# Nanobody mutations at a tryptophan-bearing helix of a WYL domain protein

A tryptophan, set on a helix among charged and aliphatic side chains, is the most distinctive residue of this site on a WYL domain-containing protein from a Clostridiales bacterium. The binder was a 119-residue nanobody, numbered sequentially along its chain. All structures and binding outcomes here were predicted computationally, and none was measured.

Target sequence: MERLERPWVSLGKIATAKSLMELYLWPTPSGPKLVLEGVQYEPRLTLRHYLDLGWFLTLVEEVVSERFKTRGKIESYKGSQGRSRVLEVRYLADRNYPYQVVLHEGPGETVGKGIVKPIRLDQKILLAADEWGIKSWLLEARQLLQLELQRTHKEGGRSSYAVPL

Starting nanobody: QVQLVESGGGLVQAGGSLRLSCAASGITVSTYRMGWYRQAPGKERELVAGIIRVGNYTYYADSVKGRFTISRDNAKNTVYLQMNSLKPEDTAVYYCAAKESSSSPNLYWGQGTQVTVSS

Computed backbone of the complex, before any changes:
């Protein structure tokens, strides 16, 4: 059987020598969702965090703002079937790579619809980025998201301006 | 071999204007995330302005919003920083930087150009 093509559309990635983070748009029957996928190269580990579009727009606004440099942190708690998944984006001053994107997963306790609070976080993927690295990644992801949503709503209308890639 | 060459720096009075240029070779500026940074003596290098590849969206540090404009001339393979209403606190060495697509960890730097704003 051929491997099924994933229906997710990439909105770009950020990578280091140790790990990468990639955003995908996932069209679902209940509406589009975002998937942040983290990959650690050695030892090999893949973690995923599922985001609502509105929360993603908040993430971009918060992280891109200079106010984020005042001990900024934003978190998302998700999970299902006793597994907690946590996304954390934070700023740590006085480093060459002061922005950190952290994916966590481990056992947890269900406390709401689609929300599982961690009891323990067993797995972690961390990516450290410089300021323009993270800001440009998130800004490009937002722009690509807007373009992709316009394509799925329109019958093929196009602007006079081509998307560079 | 990638080269980024800044020019246009100099001495200017407060309230004045300068345009910095970053001529690139070995890369195509339209396919890179381009940025301007600055570093004043005794301070860390800080991002001043950036331009992304998608839709030519621009980013500015709060301290320069409304006064500085980043732009790109693809035909000349050059990025500009138009600096208006200059203040003494804008005094710094200005650096052009190019970040390859999200799949590359590399950030290329120019050698810098001095901007000095006198009162």
């Amino acid at each position: 059987m051929e491997r099924l093509e994933r229906p997710w559309v990439s909105l770009g990635k950020i990578a280091t020598a140790k790990s990468l983070m990639e955003l995908y748009l996932w069209p679902t029957p209940s509406g589009p969702k975002l998937v942040l996928e983290g990959v650690q190269y050695e030892p090999r580990l893949t973690l995923r965090h599922y985001l609502d579009l509105g929360w993603f727009l908040t993430l971009v606004e918060e992280v891109v703002s200079e106010r984020f440099k005042t001990r900024g942190k934003i978190e998302s708690y998700k999970g299902s079937q006793g597994r907690s998944r946590v996304l954390e984006v934070r700023y740590l001053a006085d480093r060459n790579y002061p922005y950190q994107v952290v994916l966590h997963e481990g056992p947890g306790e269900t406390v709401g619809k689609g929300i599982v609070k961690p009891i323990r976080l067993d797995q972690k993927i961390l990516l450290a980025a410089d300021e323009w690295g993270i800001k440009s990644w998130l800004l490009e992801a937002r722009q690509l998201l807007q373009l992709e949503l316009q394509r799925t709503h329109k019958e093929g209308g196009r602007s006079s301006y081509a998307v560079p890639l | 071999q990638v080269q980024l060459v800044e020019s246009g720096g100099g001495l200017v009075q407060a309230g004045g204007s300068l345009r910095l240029s970053c001529a690139a070779s070995g890369i195509t500026v339209s396919t890179y995330r381009m940025g301007w940074y600055r570093q004043a003596p005794g301070k860390e290098r800080e991002l001043v302005a950036g331009i992304i590849r998608v839709g030519n969206y621009t980013y500015y540090a709060d301290s320069v919003k409304g006064r500085f404009t980043i732009s790109r001339d693809n035909a000349k393979n050059t990025v500009y920083l138009q600096m208006n209403s200059l203040k003494p606190e804008d005094t710094a060495v200005y650096y052009c930087a190019a970040k390859e697509s999200s799949s590359s960890p590399n950030l290329y730097w120019g050698q810098g150009t001095q901007v000095t704003v006198s009162s």

In the starting model, binder Leu47, Ile52 and Tyr59 lay against that tryptophan, target Trp132. Binder Arg33 and Arg53 formed salt bridges with target Glu140, and binder Lys99 with target Asp130. Each round mutated the running best, initially this design, and was compared with it.

## Round 1: R33N, V54S, K99Y, P105F

These four mutations made the modelled interaction much weaker. Binder Asn33 (CDR1) and Tyr99 (CDR3) gave up the salt bridges to target Glu140 and Asp130. Ser54 (CDR2) traded packing against the target helix for a hydrogen bond to its Gln143, while Phe105 (CDR3) found no stable partner. Lost charge pairing and hydrophobic contact may both have contributed.

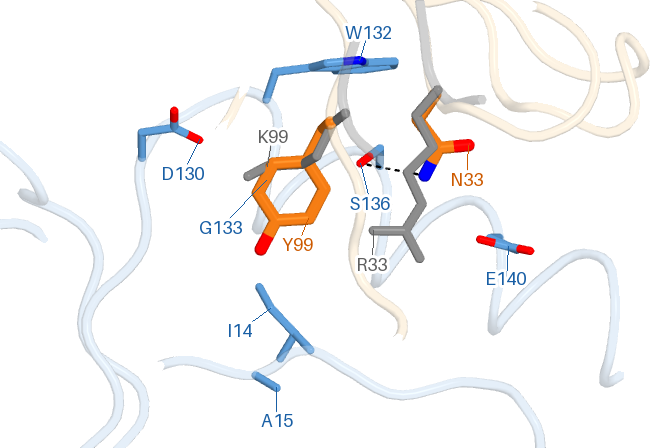
R33N and K99Y near target Asp130, Trp132, Ser136 and Glu140, with old side chains gray, new ones orange and target residues blue. Dashes in these pictures mark polar contacts in a single prediction; the description keeps to bonds found in a majority of the models.

## Round 2: R33N, K99Q

With R33N and K99Q, the predicted interaction again weakened sharply. Neutral amides replaced positive side chains that had paired with target Glu140 and Asp130. The complex could not be placed reliably, so the new contacts were unknown.

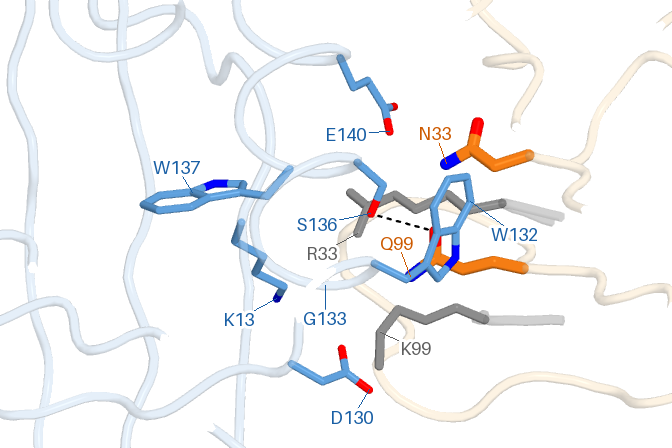
R33N and K99Q with target Asp130, Trp132 and Glu140.

## Round 3: K99R, P105F

K99R with P105F strengthened the modelled interaction, and this design became the running best. Binder Arg99 kept the salt bridge to target Asp130, a carboxylate well suited to a guanidinium group. Phe105 rested against target Tyr97, whereas proline had only grazed target Ala15 and Thr16. Binder Ser104 also gained a hydrogen bond to the backbone of target Ala15. Either mutation, or both, could have produced the gain.

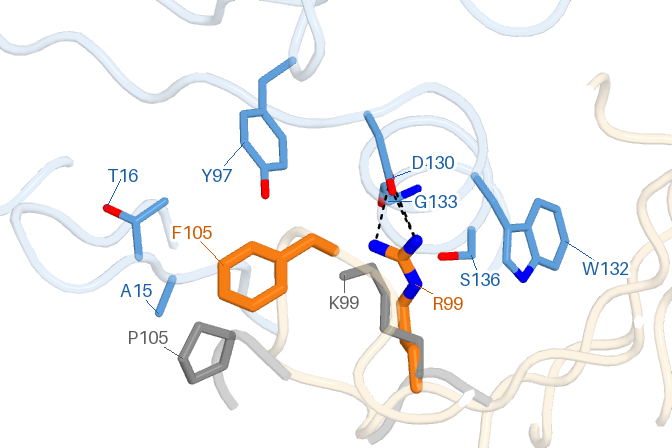
K99R and P105F with target Ala15, Tyr97 and Asp130.

## Round 4: I52S, S103G

The modelled interaction got weaker with I52S and S103G. In CDR2, Ile52 had spanned target Trp132, Ser136, Leu139, Glu140 and Gln143, but serine reached only Ser136 and Glu140. Binder position 103 was marginal to the interface before and after, so lost hydrophobic coverage was the likelier cause.

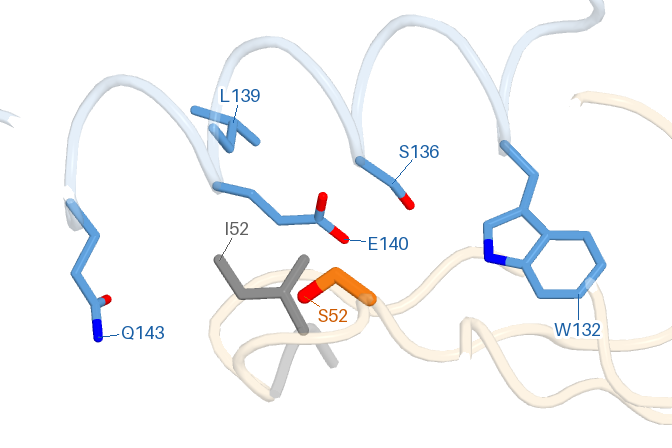
I52S facing target Trp132, Ser136, Leu139 and Glu140.

## Round 5: G50Q, Y57N

A much weaker predicted interaction followed G50Q and Y57N, both in CDR2. Binder Gly50 had skirted target Trp132, and Tyr57 had lain against target Leu139 and Gln143 while hydrogen-bonding to Arg142. Glutamine may have crowded the tryptophan, but no dependable pose emerged to test this.

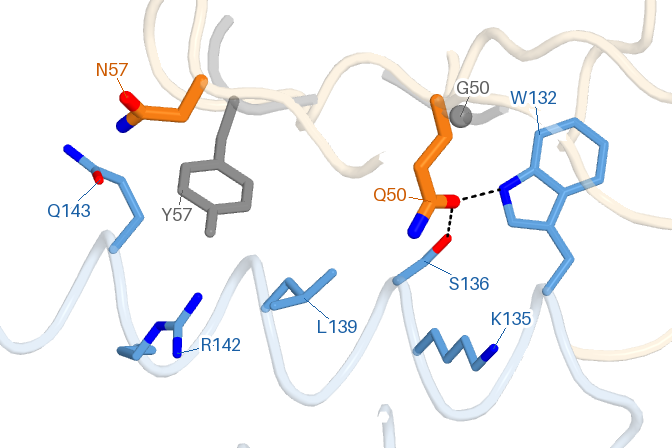
G50Q and Y57N near target Trp132, Leu139, Arg142 and Gln143.

## Round 6: S101F, S103G

Combining S101F and S103G in CDR3 greatly weakened the modelled interaction. Both positions made only glancing contacts before and after, but binder Ser104 lost its backbone pairing with target Ala15, and Tyr57 its contact with target Gln143. An altered loop conformation was one possible explanation.

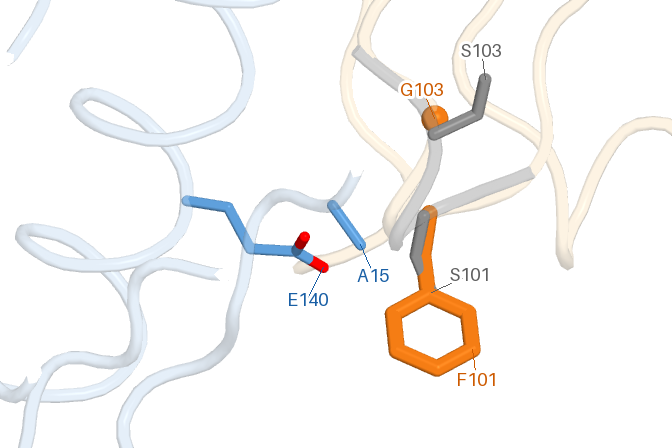
S101F and S103G with target Ala15 and Glu140.

## Round 7: V54W, S102K

V54W and S102K left the predicted interaction far weaker. Binder Trp54 retained valine's contacts with target Glu140 and Leu144 but lost Gln143. Lys102 preserved serine's backbone bond to target Ala15, though it brought a positive charge beside target Lys13. Bulk or repulsion may have mattered, but the modest contact changes did not explain so large a drop.

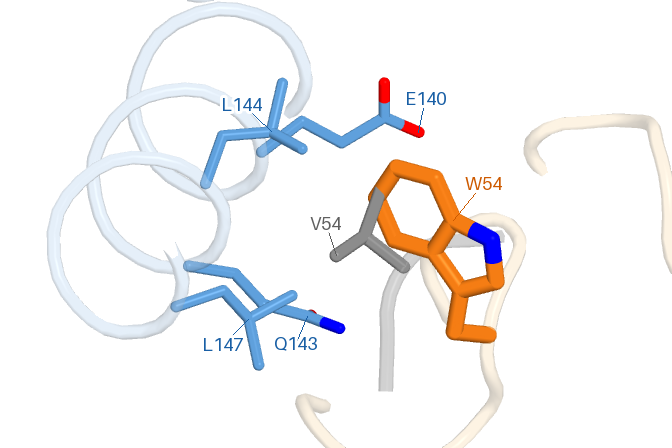
V54W beside target Glu140, Gln143 and Leu144.

## Round 8: G35L, Y57F, S101D, S104V

This set weakened the modelled interaction substantially. Binder Leu35 (CDR1) and Asp101 made firmer contact with target Trp132 and Lys13, respectively. However, Phe57 lacked the hydroxyl and lost the bond to target Arg142. Val104 touched target Thr16, abandoning serine's hydrogen bonds to Ala15 and its fit against Ile14 and Ala129. The added packing apparently did not offset these losses.

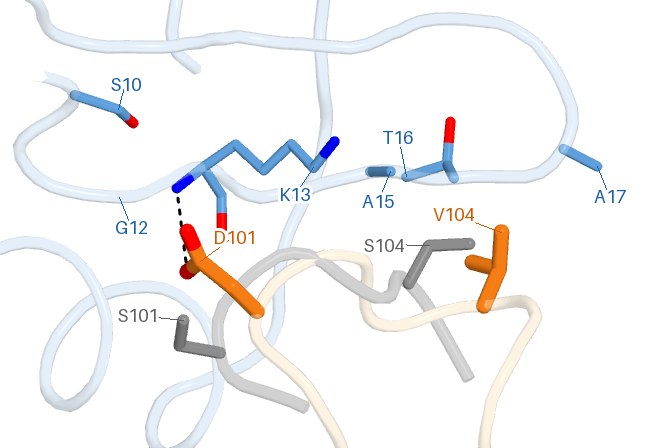
S101D and S104V near target Lys13, Ala15 and Thr16, with the old binder superposed on the new pose.

## Round 9: Y59V, S102A

Under Y59V and S102A, the computed interaction became much weaker. In CDR2, Val59 still touched target Trp132 and Lys135, but lost tyrosine's reach to Val64 and Leu139 and its hydrogen bond to Lys135. Binder Ala102 no longer paired with the backbone of target Ala15. Either loss could have been costly.

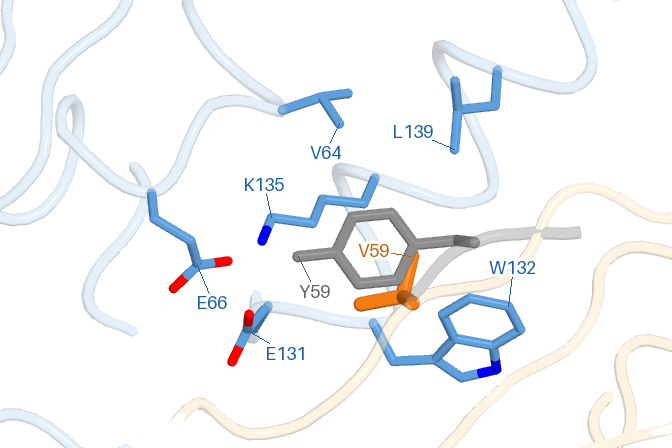
Y59V among target Val64, Trp132, Lys135 and Leu139.

## Round 10: R99I, N106K

The predicted interaction weakened with R99I and N106K. Binder Ile99 exchanged the salt bridge to target Asp130 for contact with Trp132, while position 106 in CDR3 had no persistent partner in either form. Binder Tyr37 gained a hydrogen bond to target Asp130, seemingly an incomplete substitute for the charge pair.

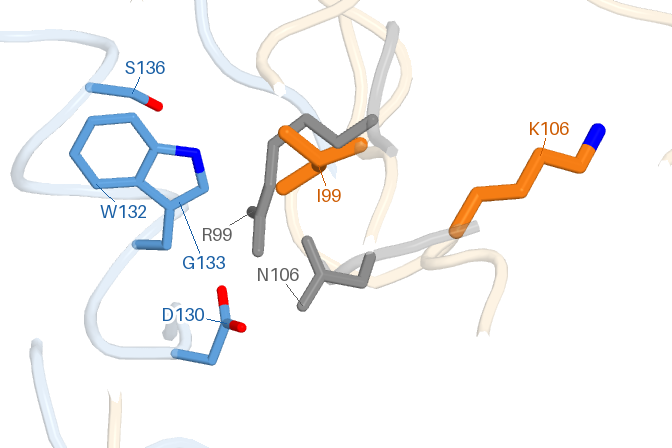
R99I and N106K with target Asp130 and Trp132.

## Round 11: S104M, F105V

S104M and F105V gave a weaker modelled interaction. Binder Met104 touched target Ile14, Thr16 and Tyr97 but lost the hydrogen bonds to Ala15, while Val105 kept contact with Tyr97. As with valine at 104, a larger side chain seemed to prevent close backbone pairing.

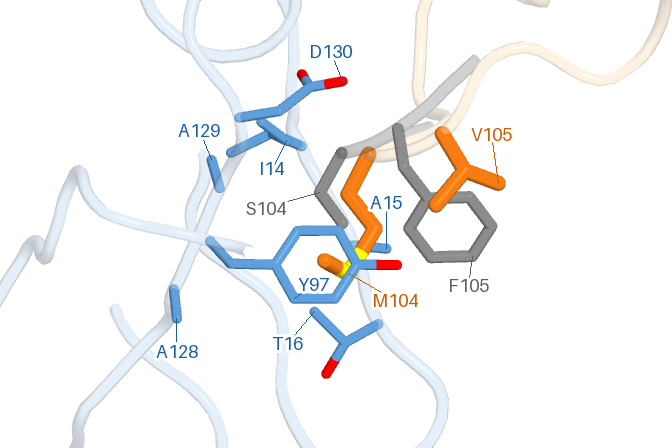
S104M and F105V near target Ile14, Ala15, Thr16 and Tyr97.

## Round 12: R33N, I52L

Pairing R33N with I52L made the predicted interaction far weaker. Binder Asn33 lost arginine's bonds to target Ser136 and Glu140 and only brushed the helix. Leu52 lost target Trp132 and Gln143, suggesting that side-chain shape mattered here as well as hydrophobicity.

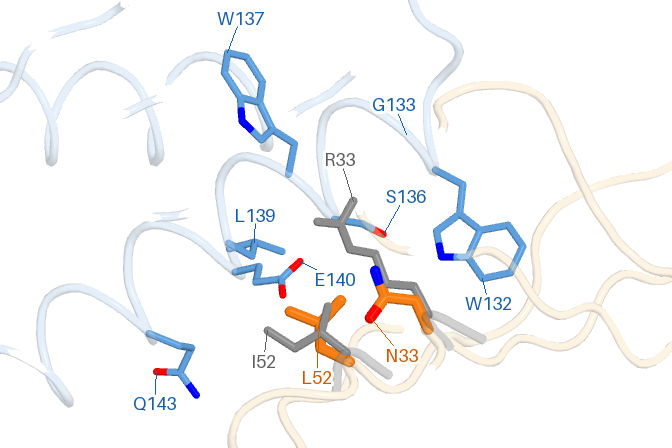
R33N and I52L with target Trp132, Ser136, Glu140 and Gln143.

## Round 13: R33T, R99I, S102V, N106R

The modelled interaction was much weaker after these four mutations. Binder Thr33 and Ile99 settled against target Trp132 at the expense of the salt bridges to Glu140 and Asp130, and Arg106 found no lasting partner. Binder Val102 and Ser104 both lost backbone pairing with target Ala15, plausibly because the branched valine displaced the loop.

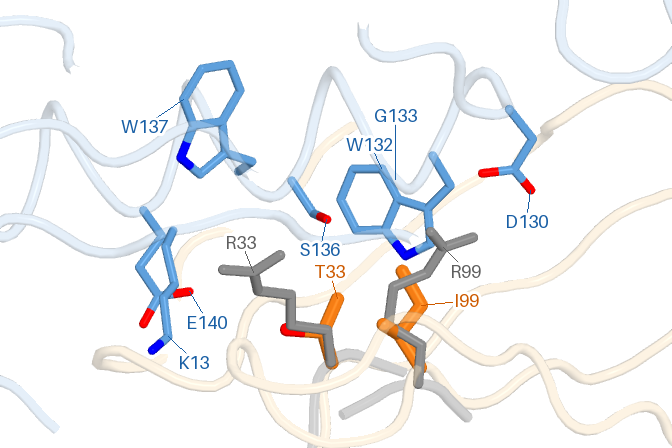
R33T and R99I near target Asp130, Trp132 and Glu140.

## Round 14: R33T, Y57S, S102G, S104A

This combination strengthened the modelled interaction and became the running best. Binder Thr33 gave up the salt bridge to target Glu140 and lay against Trp132, while binder Met34 gained a backbone hydrogen bond to that tryptophan and Ser101 bonded to Glu140. Ser57 replaced tyrosine's contacts with a hydrogen bond to target Gln143. Gly102 and Ala104 both kept backbone pairing with target Ala15, and Ala104 added a backbone bond to Asp130.

Small side chains probably let CDR3 sit close to the target backbone, although no mutation was isolated. Unlike round 13, which also carried R33T, this design retained Arg99 and the pairing with target Ala15.

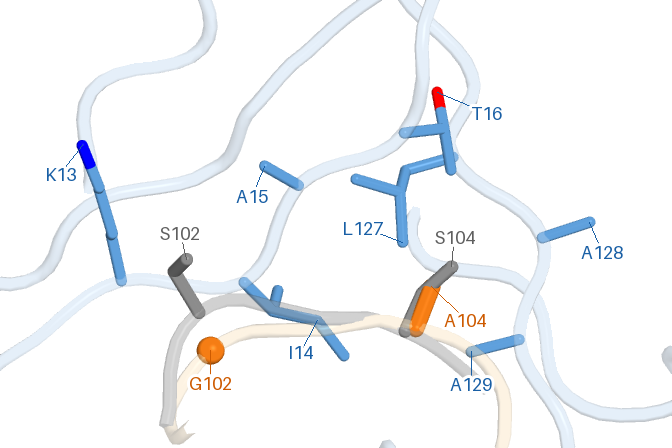
S102G and S104A alongside target Lys13, Ile14, Ala15 and Ala129.

## Round 15: I51F, F105L

With I51F and F105L, the predicted interaction fell steeply. Binder position 51 in CDR2 stayed peripheral to target Trp132, and Leu105 kept target Tyr97 while adding Thr16. Elsewhere, binder Ile52 lost target Ser136 and Tyr59 lost target Val64. CDR2 may have shifted, but the direct contacts offered little explanation.

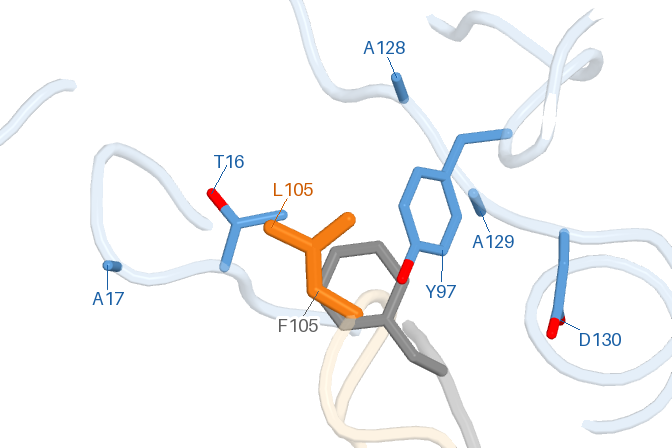
F105L beside target Thr16 and Tyr97.

## The resulting design

The round 14 design was the overall best, carrying R33T, Y57S, K99R, S102G, S104A and P105F. Its interface was modelled with confidence, and its predicted interaction was much stronger than that of the starting nanobody.

Final nanobody: QVQLVESGGGLVQAGGSLRLSCAASGITVSTYTMGWYRQAPGKERELVAGIIRVGNSTYYADSVKGRFTISRDNAKNTVYLQMNSLKPEDTAVYYCAARESGSAFNLYWGQGTQVTVSS

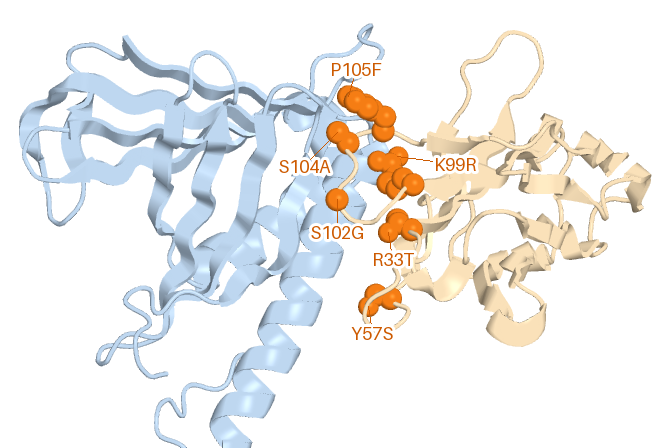
The whole final complex, with the target pale blue, the binder pale orange and side chains differing from the start as orange spheres.

## What the predictions favor at this site

Along the target helix bearing Trp132, the predictions favored hydrophobic coverage by binder Leu47, Ile52, Val54 and Tyr59, with the tyrosine also bonding to target Lys135. They favored positive charge at binder position 99, facing target Asp130, while Arg53 remained paired with target Glu140. In CDR3, they favored Gly102 and Ala104, small residues compatible with backbone pairing to target Ala15, and Phe105 against target Tyr97. Binder positions 33 and 57 accepted threonine and serine, at least alongside that compact loop.

The changes to avoid, judged from combined mutations, were neutral residues at binder position 99, asparagine at 33, replacement of Ile52 or Tyr59, and added bulk at 101, 102 or 104.